Researcher: The target is a MoaD/ThiS family protein from Alphaproteobacteria: MPRIRFTSNLARHLAAPELTAEGGTVREALDDALADEALLRSYVLDEQGRLRRHVTIFLDGAMITDRRGLSDAVTRDTEIYVLQALSGG

The starting design is a 70-residue minibinder: MKEERILKIIKDFLEEMREYFDIMMEMLKKAKESPPDSEEKIRQIIRDFLPIFSKVFRMYARKLEDVLNE

This is the structural model for those sequences.
């Protein structure tokens, strides 16, 4: 199963240092992993399910290519990093 | 106090920058050990992180400038 790691600003509410998920795309993996993490989901995705402006996702060290559809493929060995850079005030 | 706000901004900058460096370094270590395209992966990781570092620096520099101009 792909593993999803979050920066500490996002992860402070997690019981474990990372989540695991099922799915073949970034969207499927995020939707699965965040199904029971409503607060964390709101920091990562907006109300339309789009990736928030200051959130960046890497797959095995490569930045995703489809920020709107989140259609980049993932496998069971993929490591997903979700980073939130602070925006100005 | 203004002084305490400045120190907190600097502390927050250092903490955020360190976290992004740690993440980048973890990715670089894995890329180094992931043939065949390790050199190309390393180059791309650095290129992807440079704008992130630049953005973080500019945001905190603006926060400091705002406090200094009060």
């Amino acid at each position: 199963m792909p593993r999803i790691r979050f920066t500490s600003n996002l992860a402070r509410h997690l019981a474990a240092p990372e989540l695991t998920a099922e799915g073949g795309t970034v969207r499927e993996a995020l939707d699965d992993a965040l199904a029971d993490e409503a607060l964390l989901r709101s920091y990562v995705l907006d109300e339309q399910g789009r990736l928030r402006r200051h959130v960046t996702i890497f797959l095995d060290g490569a930045m995703i290519t489809d920020r709107r559809g989140l259609s980049d493929a993932v496998t069971r060995d993929t490591e997903i990093y979700v980073l939130q850079a602070l925006s100005g005030g | 106090m203004k002084e305490e706000r400045i120190l907190k901004i600097i502390k927050d900058f250092l903490e955020e920058m360190r976290e992004y460096f740690d993440i980048m370094m973890e990715m670089l270590k894995k890329a180094k050990e992931s043939p065949p395209d390790s050199e190309e992966k390393i180059r791309q990781i650095i290129r992807d992180f440079l704008p992130i570092f630049s953005k973080v620096f500019r945001m905190y520099a603006r926060k400091l400038e705002d406090v200094l101009n009060e």

Where do they meet?

Modeller: Every structure and binding outcome here is a computed prediction, not a measurement. Two binder helices cover the target's strand residues F58, Y81 and L83. Helix 1 also reaches target T7 and S8 and the charged R5 and E79, and both helices approach the target's tail, A85 to G89.

Researcher: Binder Y20 lies against target L83 and A85 and hydrogen-bonds to the backbone of Q84 and A85. Binder I45 touches target G61, and K55 grazes target H54. Is the Y20A+I45V+K55E mutant a stronger or weaker binder than the start?

Modeller: Predicted to be weaker, with no reliable bound arrangement. Losing the tyrosine's ring and hydrogen bonds is a plausible cause, though the other substitutions may contribute.

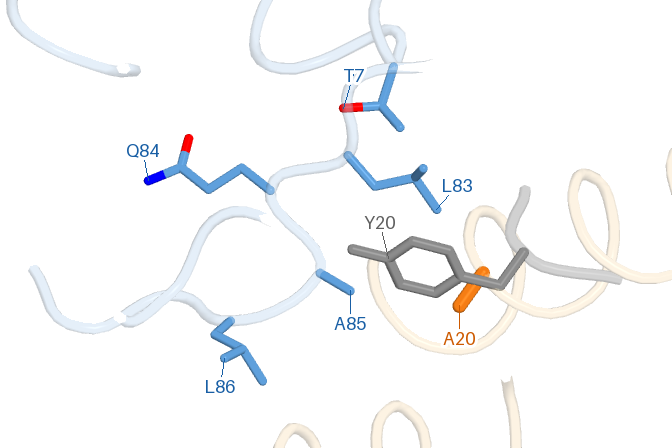
Y20A near target L83, Q84 and A85, with the old side chain gray, the new one orange and target residues blue. These views use one predicted model apiece and draw its polar contacts as dashes; the text goes by what most predictions agree on, which may be fewer bonds.

Researcher: Binder I23 rests on target Y81 and L83, while K55 and Y60 skim target H54 and L86, respectively. Is I23K+K55E+Y60F likely to make the binder stickier?

Modeller: No, likely less sticky, and its placement is uncertain. Lysine may bury a charge in a hydrophobic patch, but K55E, shared with the previous mutant, is also suspect.

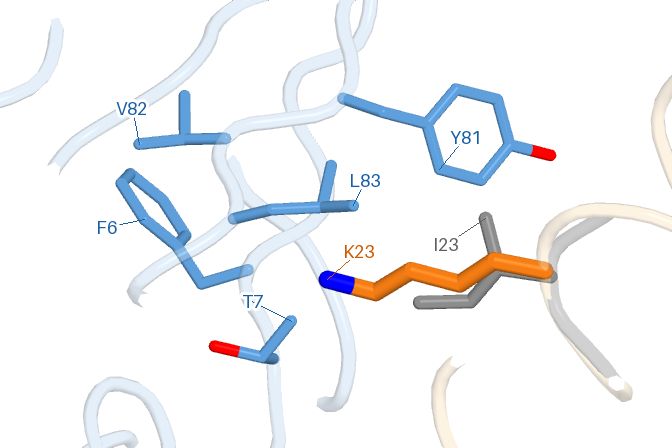
I23K, overlaid on the earlier design's pose, near target Y81 and L83.

Researcher: Binder M27 sits against target F58, G61 and Y81. Hypothetically, would M27F make binding worse or better?

Modeller: Better, by prediction. Phenylalanine meets the same residues, and its rigid ring probably fits between the aromatic neighbours better than flexible methionine. This mutant becomes the working design.

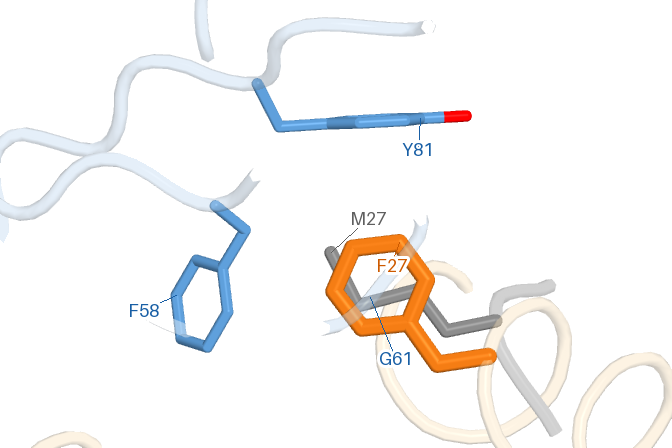
M27F with target F58, G61 and Y81.

Researcher: Binder K30 forms a salt bridge with target E79, I52 touches target F58, and M59 touches target L86. Relative to the working design, would K30E+I52L+M59T be expected to raise or lower binding?

Modeller: Lower it sharply, most likely. No dependable complex emerges. Reversing the charge beside target E79 could cause repulsion, and both hydrophobic contacts may suffer too.

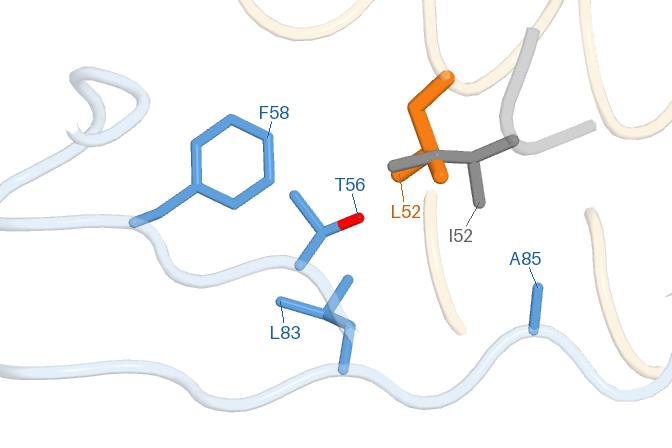
I52L with target T56, F58 and L83.

Researcher: Binder E19 lies along target T7 and S8, hydrogen-bonding to the serine's backbone and side chain, and I52 meets target F58. What happens with E19R+I52T?

Modeller: Binding probably deteriorates greatly, and the new contacts are unresolved. Arginine cannot accept hydrogen bonds as glutamate does, and threonine offers less hydrophobic surface, so either could be responsible.

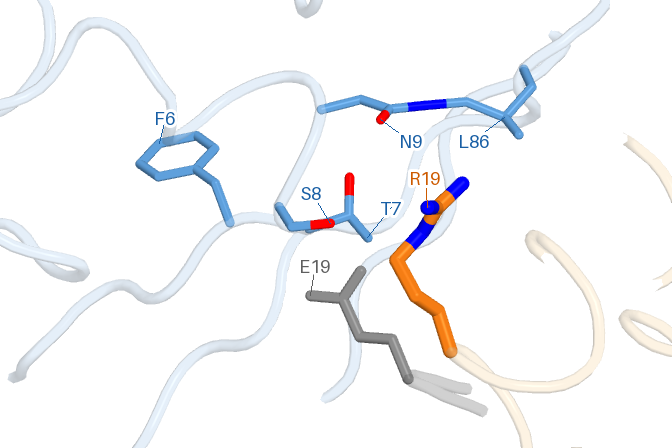
E19R with target T7, S8 and N9.

Researcher: Binder M1 has no lasting target contact, and V56 just reaches target A85. Would M1S+V56I bind more weakly than the working design, or more strongly?

Modeller: Probably neither; roughly equal. The serine stays out of the interface, while the larger I56 settles against target A85 without evident benefit. Neither substitution is kept.

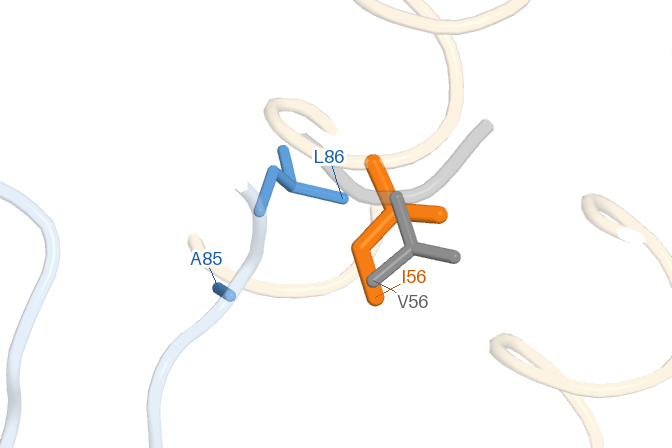
V56I with target A85 and L86.

Researcher: Binder E19 hydrogen-bonds to target S8, and I23 leans on target Y81. Is E19M+I23E a stronger or weaker binder than the working design?

Modeller: Much weaker in the prediction, with no settled position on the target. A polar contact turns hydrophobic and a hydrophobic one turns charged, presumably mismatching both surfaces.

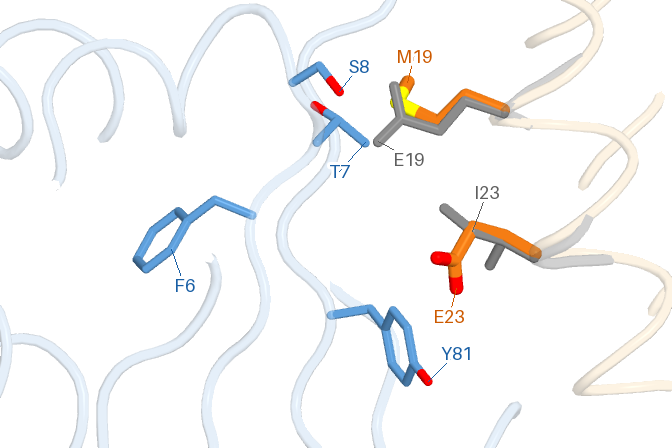
E19M+I23E, overlaid on the earlier design's pose, near target T7, S8 and Y81.

Researcher: Binder F27 contacts target F58, G61 and Y81, and M59 contacts target L86. Is F27L+M59D likely to make the binder stickier?

Modeller: No, likely far less sticky. The mutant cannot be placed reliably. Leucine may fill the aromatic site poorly, although this pairing cannot separate that from the new charge at binder position 59.

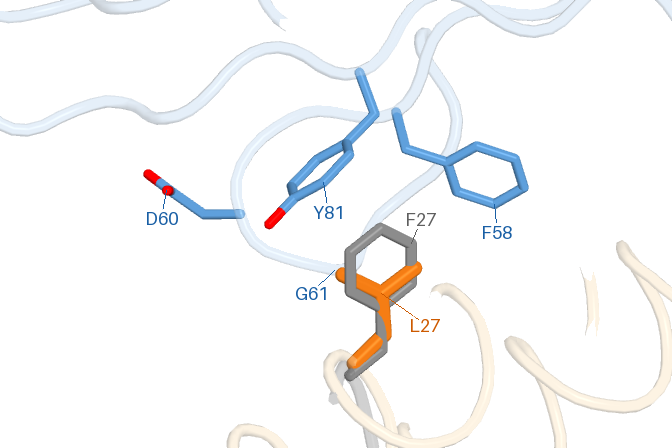
F27L with target F58, G61 and Y81.

Researcher: Binder E16 only brushes target N9, Q84 and A85, while M59 rests on target L86. Hypothetically, would E16M+M59D make binding worse or better?

Modeller: Better, as modelled. M16 nestles against target N9, L86 and S87, while D59 only skims the tail. Binder Y20 loses its packing against target A85, as does K55 against target L86. Methionine's flexible, nonpolar chain plausibly drives the gain, though it is not isolated. Both substitutions join the working design, and tolerance of D59 here points toward F27L as the previous mutant's problem.

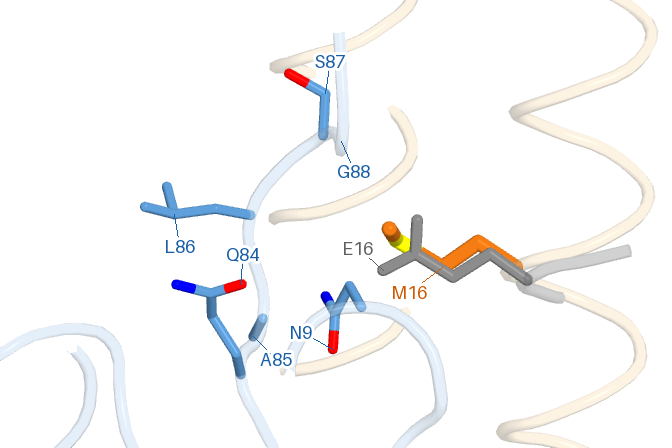
E16M with target N9, L86 and S87.

Researcher: Binder F27 still sits among target F58, G61 and Y81. Would F27Q be expected to raise or lower binding?

Modeller: Lower it greatly, most likely, leaving no trustworthy bound structure. A polar amide seems a poor replacement for a ring on this aromatic surface.

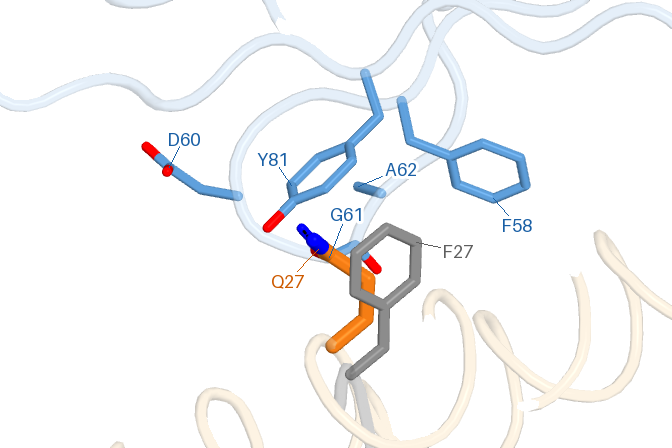
F27Q with target F58, G61 and Y81.

Researcher: Binder E19 touches target T7 and hydrogen-bonds to target S8. What happens when the binder carries E19Q?

Modeller: Binding probably deteriorates. Glutamine keeps those contacts, and binder Y20 regains target A85, but M16 loses its packing with target L86 and S87. A charged carboxylate may accept the serine's hydrogen bonds better than a neutral amide.

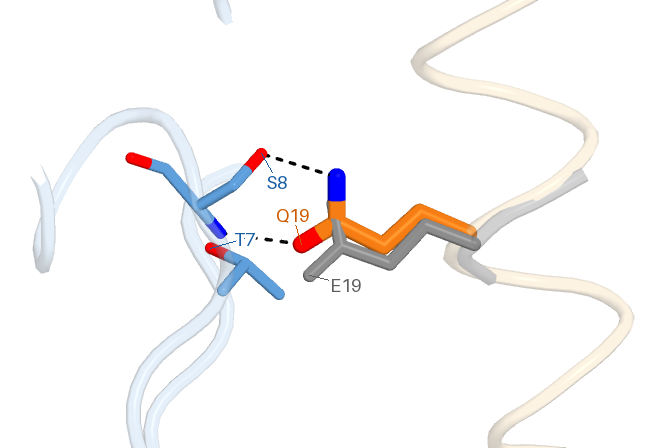
E19Q with target T7 and S8.

Researcher: Binder F49 spans target F58 and L83. Would F49L bind more weakly than the working design, or more strongly?

Modeller: More weakly, most likely. Leucine keeps target F58 but loses L83, suggesting that the ring's reach matters. Elsewhere, binder I52 picks up target T56, and M16 loses target S87.

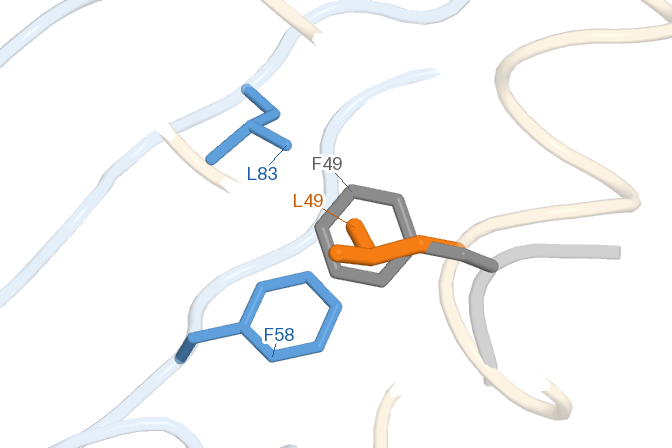
F49L with target F58 and L83.

Researcher: Binder D48 lies against target F58 and M63. Is D48M a stronger or weaker binder than the working design?

Modeller: Predicted to be far weaker, with no well-defined complex. Methionine looks suited to those hydrophobic neighbours, so the contacts do not explain this.

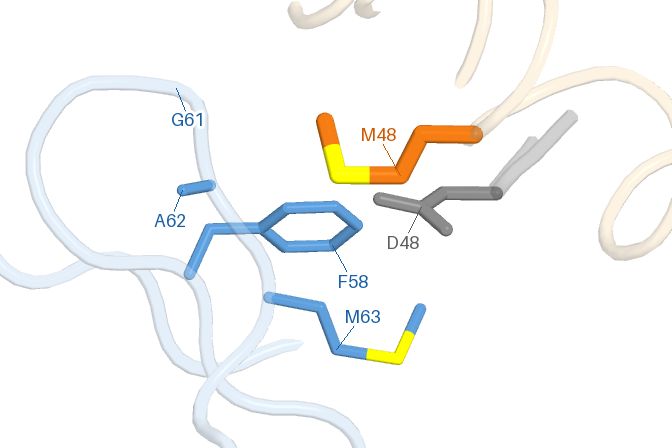
D48M with target F58 and M63.

Researcher: Binder I23 touches target Y81, and V56 touches target A85. Is I23V+V56I likely to make the binder stickier?

Modeller: No, likely much less sticky. V23 reaches target Y81 and L83, but I56 makes no steady contact. Despite some gains elsewhere, binder M16 and Y60 both lose target S87. The altered side-chain sizes may shift how the helices meet the tail.

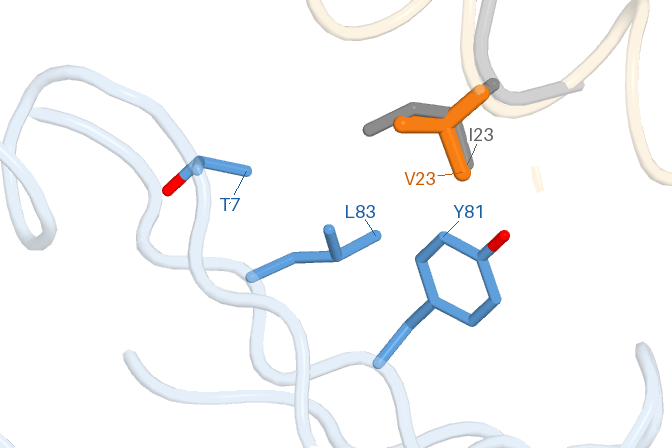
I23V with target T7, Y81 and L83.

Researcher: Binder E19 hydrogen-bonds to target S8, K30 pairs with target E79, and D59 grazes the target's tail. Hypothetically, would E19Q+K30R+D59E make binding worse or better?

Modeller: Much worse, by prediction. The hydrogen bonds and salt bridge survive, and E59 meets target L86, but binder M16 and Y60 again lose target S87. E19Q is unfavourable alone and probably contributes; the contacts do not fully explain the larger drop.

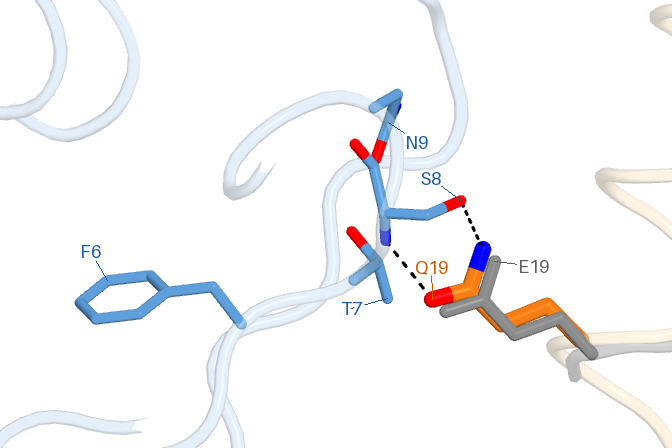
E19Q with target T7, S8 and N9.

Researcher: Binder D12 has no steady contact, and Y20 touches target T7 and hydrogen-bonds to the Q84 backbone. Binder E26, near target E79, forms a salt bridge with target R5 and a hydrogen bond with Y81. Would D12T+Y20N+E26Y be expected to raise or lower binding?

Modeller: Lower it, most likely. T12 stays uninvolved, and N20 hardly reaches the target. Y26 lies against target E79 and Y81 and hydrogen-bonds to E79, but the salt bridges from binder positions 26 and 30 disappear. The losses probably outweigh the new packing.

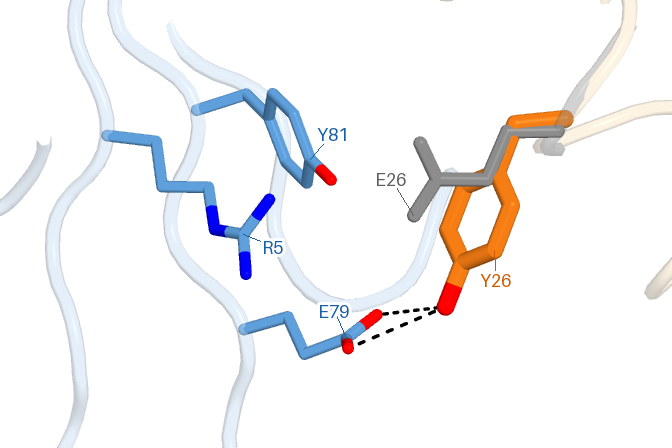
E26Y with target R5, E79 and Y81.

Researcher: Binder F27 meets target F58, G61 and Y81, and K55 rests on target A85. What happens with F27Y+K55R?

Modeller: Binding probably deteriorates severely. R55 keeps target A85, but target Y81 loses both its packing with binder position 27 and its hydrogen bond with binder E26. The added hydroxyl may fit badly, though arginine could share the blame.

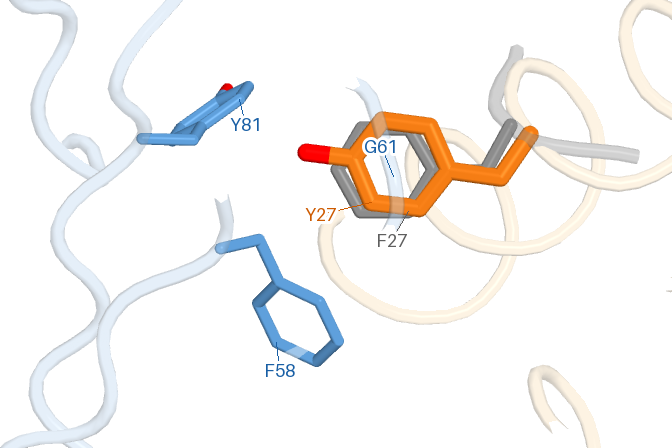
F27Y with target F58, G61 and Y81.

Researcher: Binder Y20 contacts target T7 and the Q84 backbone, while K55 and V56 both touch target A85. Would Y20H+K55I+V56I bind more weakly than the working design, or more strongly?

Modeller: More strongly, most likely. H20 keeps tyrosine's contacts, including the hydrogen bond, and adds target L83. I55 covers target H54 and A85, and I56 stays on A85. Binder M16 also gains target A85, and I23 gains target L83. A smaller ring and more hydrophobic neighbours may seat the helices more snugly, though no single substitution can be credited. All are carried forward.

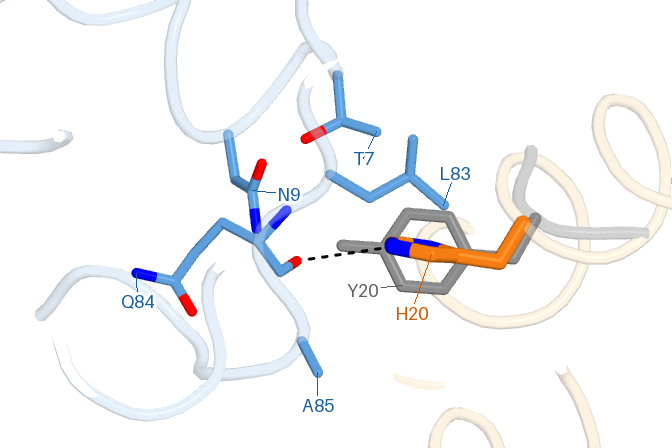
Y20H with target T7, L83 and Q84.

Researcher: Binder K41 makes no persistent target contact. Is K41R a stronger or weaker binder than the working design?

Modeller: Neither; it is predicted to be about on par. Arginine only brushes target D60, presumably too lightly to matter, so lysine stays.

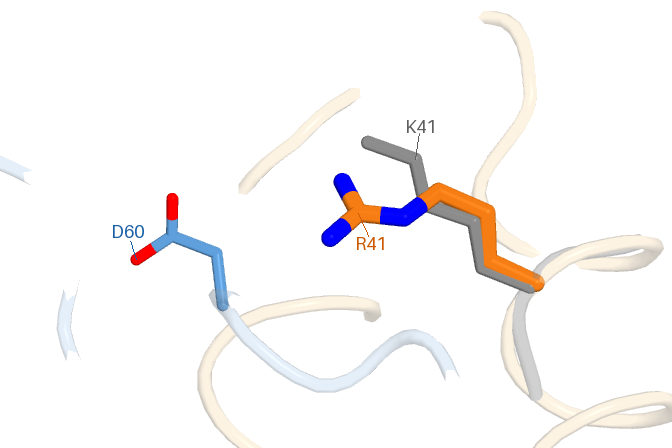
K41R with target D60.

Researcher: Which design comes out best overall?

Modeller: The one carrying E16M+Y20H+M27F+K55I+V56I+M59D, which has a confidently modelled interface and is predicted to bind far better than the start: MKEERILKIIKDFLEMMREHFDIMMEFLKKAKESPPDSEEKIRQIIRDFLPIFSIIFRDYARKLEDVLNE

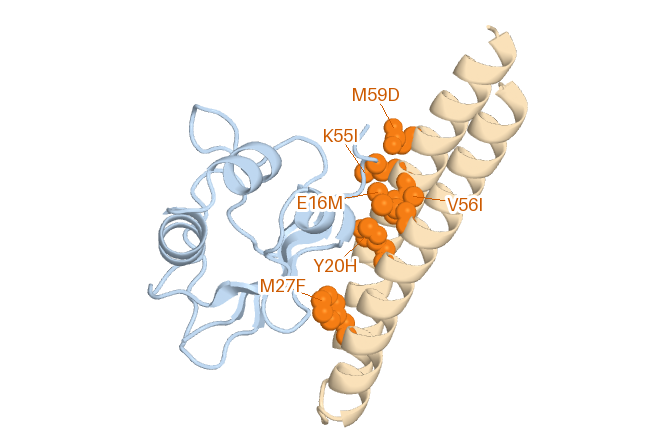
The final complex, with the target pale blue, the binder pale orange and side chains that differ from the start as orange spheres.

Researcher: What does this target want from a binder?

Modeller: The predictions favour a hydrophobic centre over target F58, Y81 and L83, supplied by binder F27, F49, I23 and I52. Single substitutions support phenylalanine at both 27 and 49.

Around that centre, they favour matched polar partners: binder E19 for target S8, E26 for target R5 and Y81, K30 for target E79, and a hydrogen-bonding ring such as H20 for the target's Q84 backbone. Binder D48 is preferred over methionine, for unclear reasons.

Along the target's tail, they favour nonpolar binder residues M16, I55 and I56 around target A85, with binder D59 and K63 hydrogen-bonding to target S87 in the final model. The evidence there comes from combined substitutions, so individual roles are less certain.

They argue against polar side chains at binder position 27, a smaller one at 49, and even a neutral amide at 19. More tentatively, they disfavour charge at 23, removing the ring at 20, and breaking the salt bridges at 26 and 30.